User: The target is a CopZ zinc binding domain-containing protein from Chloroflexota, paired with a 63-residue minibinder.

Target: MPKTKTKTELQPAKWQITATTIRCELVDDFVTIMVNKDWSTRCAWYNRYKQKALEDKKQKFDKKISLKMEKCNGPECSYVIGYRDKLIKEESGEK

Starting binder: QEPMIRFTFTDLDGNTIEVEFTFDEAEKSLKKLFKEFSKNGSDKEQAKEMIEVYLEEIEELLN

Folding the sequences together gives this model.
């Protein structure tokens, strides 16, 4: 993910991937937010369902998942961005 | 040396649990993950999500 909203050049993280599994209140399901050492982000739930639905319009999902996808604000929702920003602060030593 | 993946989750008591994995020792990594779930009383659906993500990342590396 590009750093489109920041003016500061960031150093790569010391880890390859940091991930957290949380309950997303929007889709009412457990999701995993992943942040790479270059600070790009992914949400595993978004990639597995909503991104696939957009890439392959012939793929079908059951009604329960389809309703959850309508509520998903991915790929860069507030939970994803918030988690990345938290990790950036931790890596910089601001805490 | 080995790539490190840092996984975190919140247990049923609200504690943040951190588990580190490598992909070249997949069986050992999965056993470590299950041990942490058992120790901390993990939510079954949370455990399934974490395992699914680990498998998806391994599949990506094999391609």
């Amino acid at each position: 993910m590009p750093k489109t909203k920041t003016k500061t050049e960031l150093q790569p993280a010391k880890w390859q991937i940091t991930a957290t599994t949380i309950r997303c209140e929007l889709v009412d399901d457990f999701v995993t937010i992943m942040v790479n050492k270059d600070w790009s982000t992914r949400c595993a739930w978004y990639n597995r369902y909503k991104q696939k639905a957009l890439e392959d319009k012939k793929q079908k999902f059951d009604k329960k998942i389809s309703l959850k996808m309508e509520k998903c604000n991915g790929p860069e929702c507030s939970y994803v961005i918030g988690y990345r920003d938290k990790l950036i602060k931790e890596e910089s030593g601001e805490k | 040396q080995e790539p490190m993946i840092r996984f975190t989750f919140t247990d049923l008591d609200g504690n943040t649990i951190e588990v580190e994995f490598t992909f070249d020792e997949a069986e050992k990594s999965l056993k470590k993950l299950f041990k942490e779930f058992s120790k901390n009383g993990s939510d079954k659906e949370q455990a399934k999500e974490m395992i699914e993500v680990y498998l998806e990342e391994i599949e990506e590396l094999l391609n």

What is the site like?

Reply: It spans a target sheet and neighboring helices. The binder's first strand pairs with the target backbone at Q16, I17 and A19, while its second helix lies across target F30, T32, M34, R42 and R48. All structures and outcomes here are computed rather than measured, with each effect drawn from comparing predicted interfaces.

User: Each step makes substitutions in the baseline, the best binder so far. What does Q46R+E49L+E56M do?

Reply: Predicted affinity decreases sharply. In the second helix, binder Q46 hydrogen-bonds to the backbone of target T21, while binder E49 and E56 form salt bridges with target R48. The variant has no reliable pose, but removing both acids beside that arginine plausibly contributes.

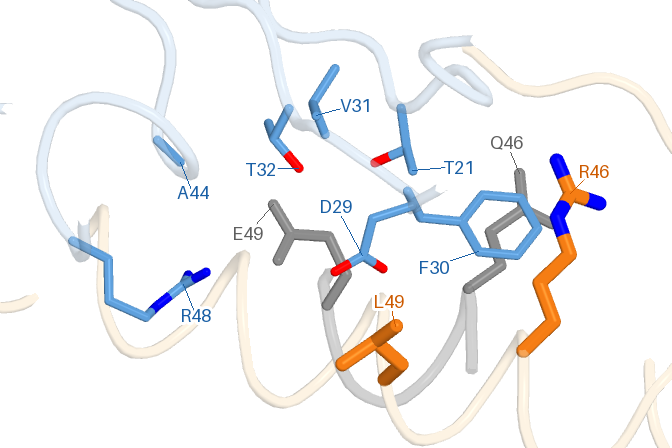
E49L and Q46R near target T21, F30, T32 and R48, with old side chains gray, new ones orange and target residues blue. The close-ups each come from a single predicted structure, whose polar contacts are dashed; the text follows the consensus of the predictions, so the two can differ.

User: And Q46E alone?

Reply: It is predicted to weaken binding. The glutamine rests on target F30 and donates a hydrogen bond to the target backbone, which glutamate cannot do. That may matter in this pose, though the variant's placement is uncertain.

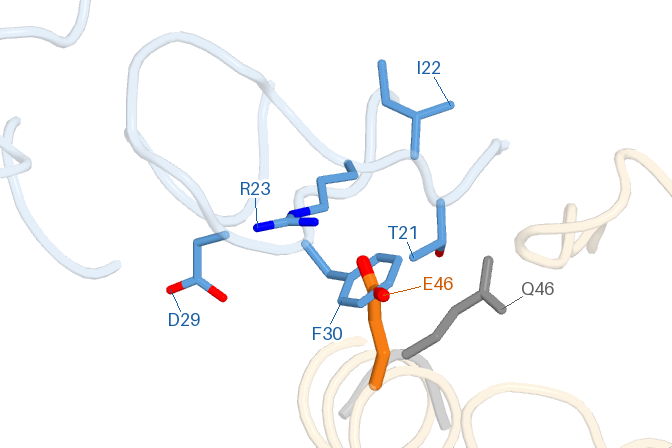
Q46E laid onto the earlier pose, near target T21, D29 and F30.

User: What about E45L+E56Q?

Reply: Predicted affinity decreases. These second-helix substitutions replace one glutamate lying against target F30 and another paired with target R48. Losing negative charge may hurt, but no dependable pose emerges to show it.

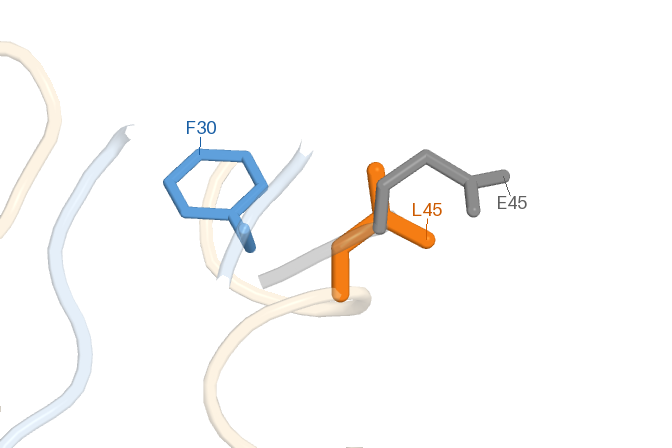
E45L beside target F30.

User: How does E49R+M50V fare?

Reply: This pair is predicted to weaken binding. Binder E49 bonds to target T32 and R48, and binder M50 touches target T21. Arginine could repel target R48, and branched valine suits helices poorly, though both are inferences without a settled pose.

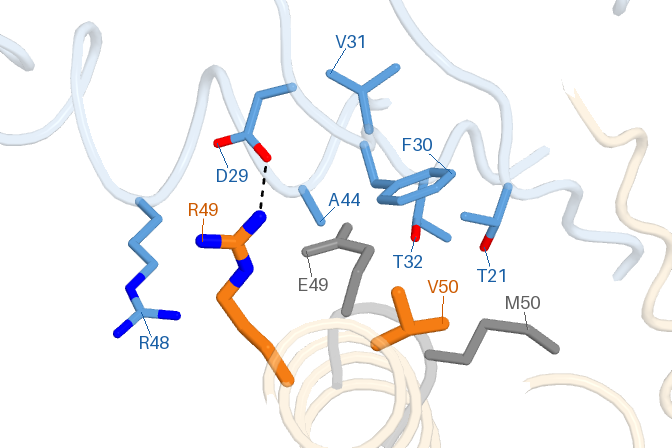
E49R and M50V near target T21, F30, T32 and R48.

User: What happens with F9M+Y54N?

Reply: Predicted affinity increases, and this becomes the baseline. In the first strand, binder F9 only grazes target T21, whereas flexible methionine settles against it. In the second helix, binder Y54 has no lasting target contact, but the smaller asparagine hydrogen-bonds to target T32 and touches target M34.

The pose shifts too: binder F7 reaches target T32, and binder D43 leaves target F30. Shedding bulky rings may let the binder seat differently, but neither substitution can take sole credit.

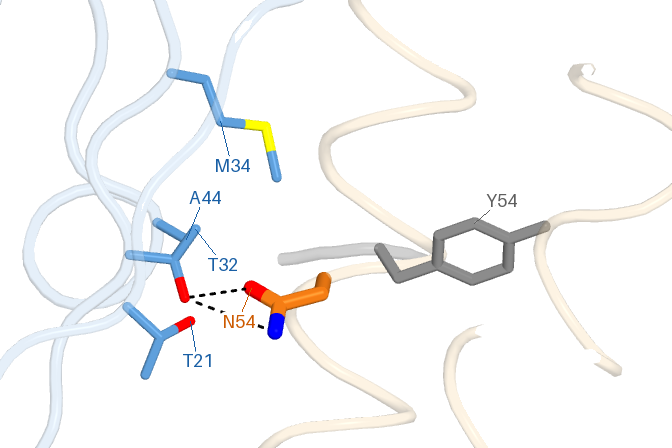
Y54N near target T32 and M34, with the old binder laid onto the new pose.

User: What does M50L do from there?

Reply: It is predicted to strengthen binding and is carried forward. Methionine at this second-helix position touches target T21 and F30; leucine keeps only the F30 contact, and binder M9 now reaches that ring too. Compact, helix-friendly leucine may allow better hydrophobic packing around it, although binder T8 loses a hydrogen bond to target T20.

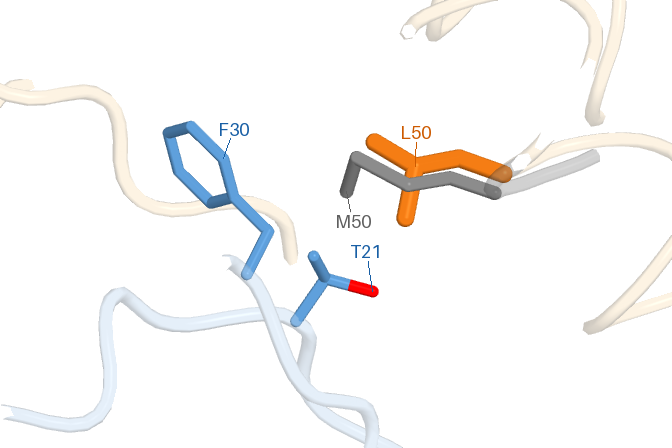
M50L beside target T21 and F30.

User: And I5E+L12N+E20Q?

Reply: A large decrease in predicted affinity follows. In the baseline, first-strand I5 meets target I17, loop residue L12 covers target R23 and F30, and second-strand E20 lies against target W15. Making hydrophobic contacts polar is a likely cost, but the variant cannot be placed reliably.

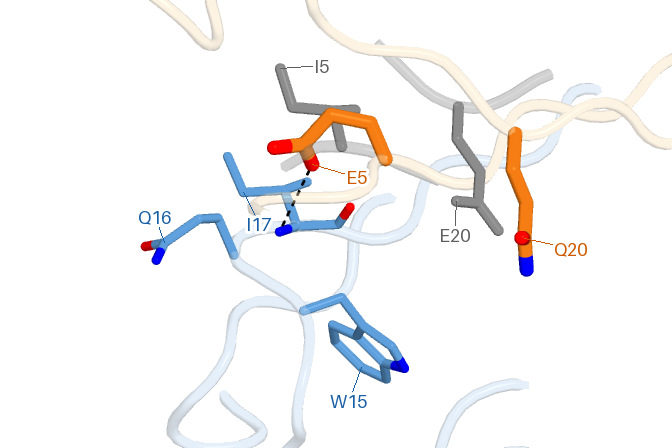
I5E and E20Q near target W15, Q16 and I17.

User: What comes of M9E+E20K+F37L?

Reply: This step is predicted to weaken binding greatly. Binder E9 hydrogen-bonds to the backbone of target T21 but lacks methionine's contact with target F30. That ring also loses its contacts with binder position 37, in the first helix, and binder L12, while binder K20 still touches target W15. Uncovering the ring may outweigh the new bond.

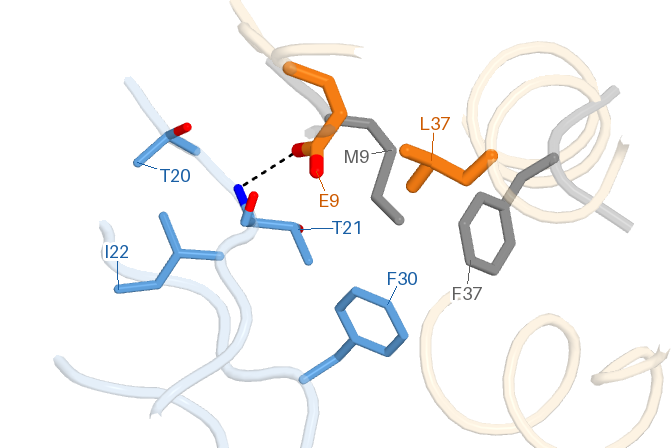
M9E and F37L near target T21 and F30.

User: How about Q46E+E56Y+L61I?

Reply: Predicted affinity increases, so all three join the baseline. Near the second helix's end, binder I61 keeps leucine's contacts with target I17, M34 and R42 and adds target N36, perhaps through a better-fitting shape. Binder position 56 has no persistent target contact before or after.

Binder E46 stays on target F30 but sits near the like-charged target D29, and binder E60 loses its salt bridge with target R42, so the contacts explain the gain only partly. Q46E alone is unfavorable in the starting design; here it may simply be tolerated, since the glutamine's hydrogen bond is already gone.

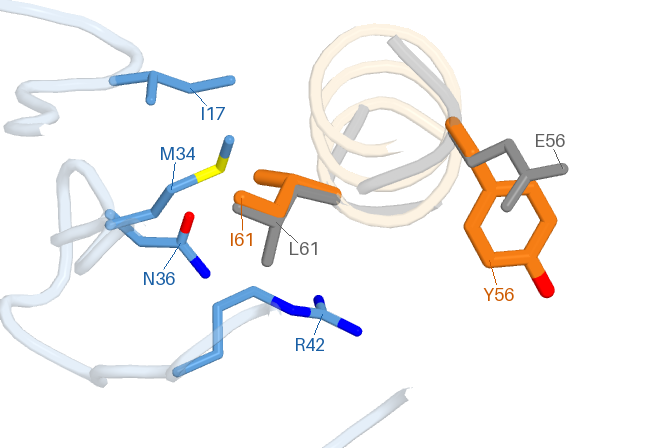
L61I and E56Y, with target I17, M34, N36 and R42.

User: What is the effect of K48R+E57A+E60D?

Reply: Predicted affinity decreases steeply. In the second helix, binder E57 forms a salt bridge with target R42, hydrogen-bonds to target N47 and lies against target M34 and A44. Alanine touches only target T32. Binder D60 picks up the bonds to R42 and N47, but binder I5 and M9 lose their packing, suggesting a poorer overall fit. Binder position 48 makes no steady contact either way.

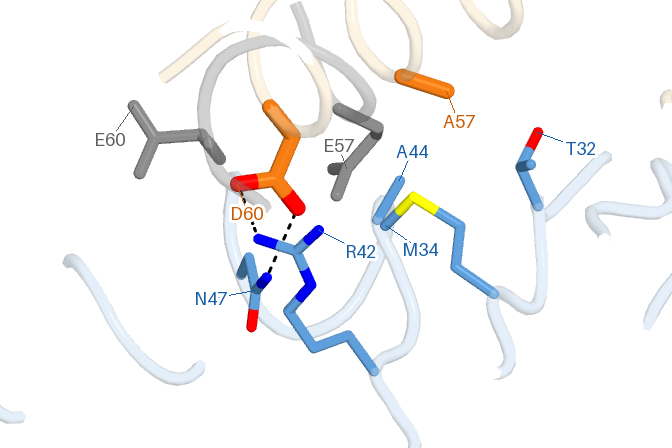
E57A and E60D near target M34, R42 and N47, with the old binder laid onto the new pose.

User: And E20F by itself?

Reply: It is predicted to weaken binding substantially. The glutamate rests against target W15, whereas phenylalanine finds no stable partner, so a nearby aromatic ring does not guarantee stacking. Binder T8 also trades its backbone pairing with target T21 for other hydrogen bonds, and binder M9 leaves target F30, hinting that the disturbance spreads to the first strand.

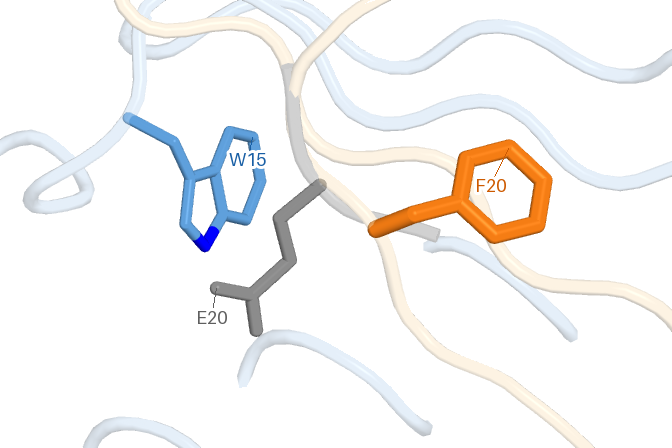
E20F beside target W15.

User: What does I5V+E49K+E57A give?

Reply: Predicted affinity decreases markedly. The shorter binder V5 hardly reaches target I17, and binder A57 again lacks the bonds to target R42 and N47. Binder K49, replacing a glutamate that only brushes target R48, gains a salt bridge with target D29, apparently too little to compensate.

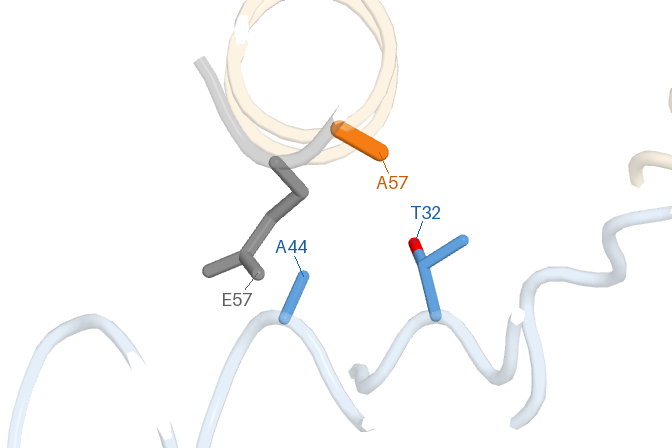
E57A near target T32 and A44, with the old binder laid onto the new pose.

User: How does E20L+F37W+E57D compare?

Reply: The combination is predicted to weaken binding. Binder L20 and W37 retain the contacts with target W15 and F30, respectively. Binder D57 keeps the charge and still touches target M34 and A44, but loses target R42 and N47. Aspartate may be too short, though this step does not isolate it.

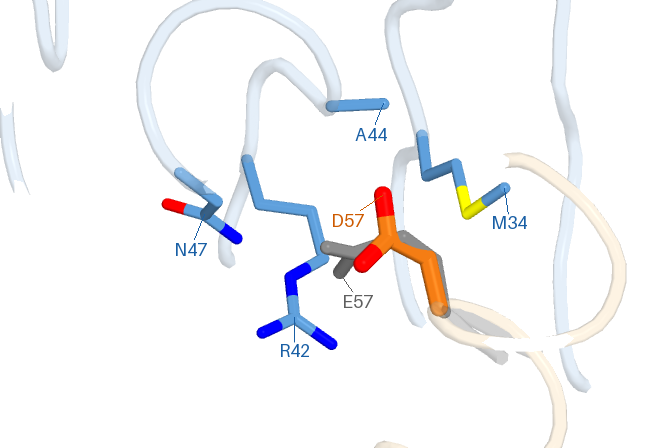
E57D near target M34, R42, A44 and N47.

User: What about E57A on its own?

Reply: Predicted affinity decreases greatly, and no trustworthy pose remains. This substitution is therefore enough for a large loss, probably because a methyl group cannot replace glutamate's bonds to target R42 and N47.

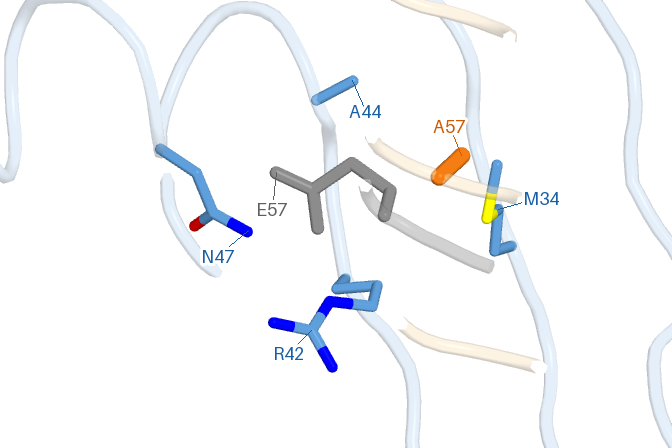
E57A laid onto the earlier pose, near target M34, R42, A44 and N47.

User: And E20T+E57A?

Reply: Together they are predicted to weaken binding severely. Binder T20 maintains the contact with target W15, but binder A57 again exchanges its polar partners for target T32. Binder M9 and L12 also lose target F30 and R23, respectively, consistent with binder E57 helping to hold the wider pose.

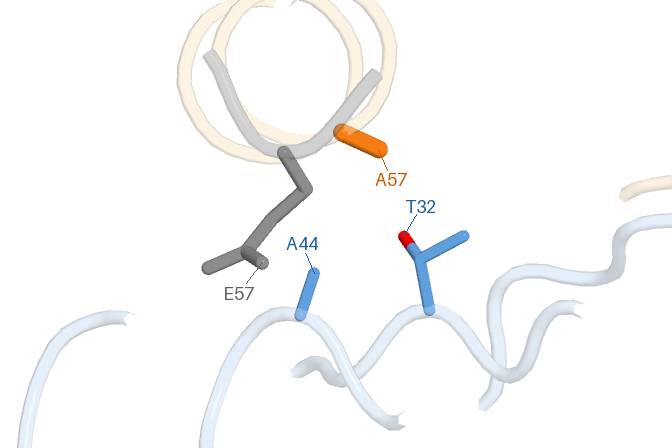
E57A beside target T32 and A44, with the old binder laid onto the new pose.

User: What happens with F34N+F37Y+E49T?

Reply: Predicted affinity decreases sharply. In the first helix, binder F34 and F37 press against target T21 and F30, respectively, while binder E49 only skims target R48. More polar replacements for the phenylalanines could disturb the interface or the binder's core, but the pose is too uncertain to tell.

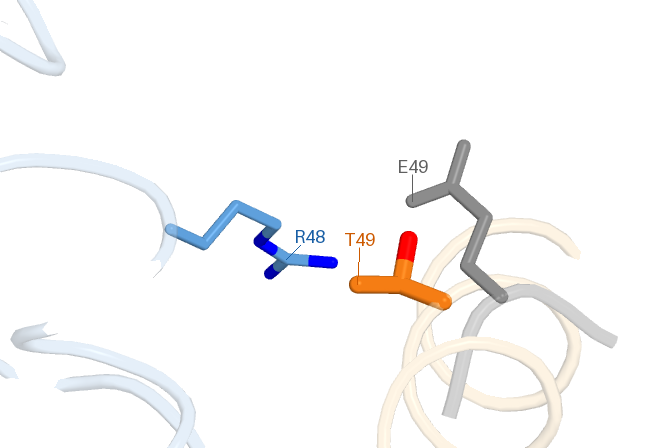
E49T laid onto the earlier pose, beside target R48.

User: Which design is best overall?

Reply: The one carrying F9M+Q46E+M50L+Y54N+E56Y+L61I. Its predicted affinity is far above the starting binder's, and its interface is modelled with confidence.

Final binder: QEPMIRFTMTDLDGNTIEVEFTFDEAEKSLKKLFKEFSKNGSDKEEAKELIEVNLYEIEEILN

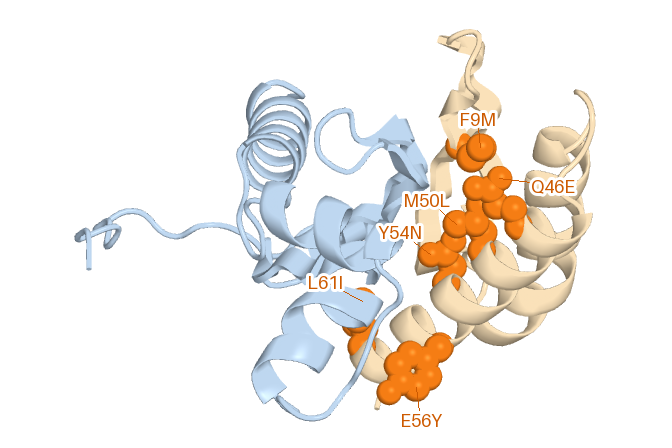
The whole final complex, with the target pale blue, the binder pale orange and side chains that differ from the start as orange spheres.

User: What does this target want from a binder?

Reply: The predictions favor a strand that pairs with the target backbone from Q16 to T21, through binder M4, R6, T8 and T10. Around it they favor hydrophobic side chains: binder M9, L12, F37 and L50 on target F30, and binder I5, I58, I61 and L62 on target I17.

On the second helix, they favor polar groups of suitable reach: a small amide at binder 54 for target T32 and, most clearly, glutamate at binder 57 for target R42 and N47. Single substitutions support leucine over methionine at binder 50, glutamate over phenylalanine at 20 and glutamate over alanine at 57; the other preferences rest on combined steps or modelled contacts.

The predictions argue against shortening binder E57, making the hydrophobic contacts polar, or accepting a new hydrogen bond or salt bridge at the cost of strand pairing and the packing around target F30.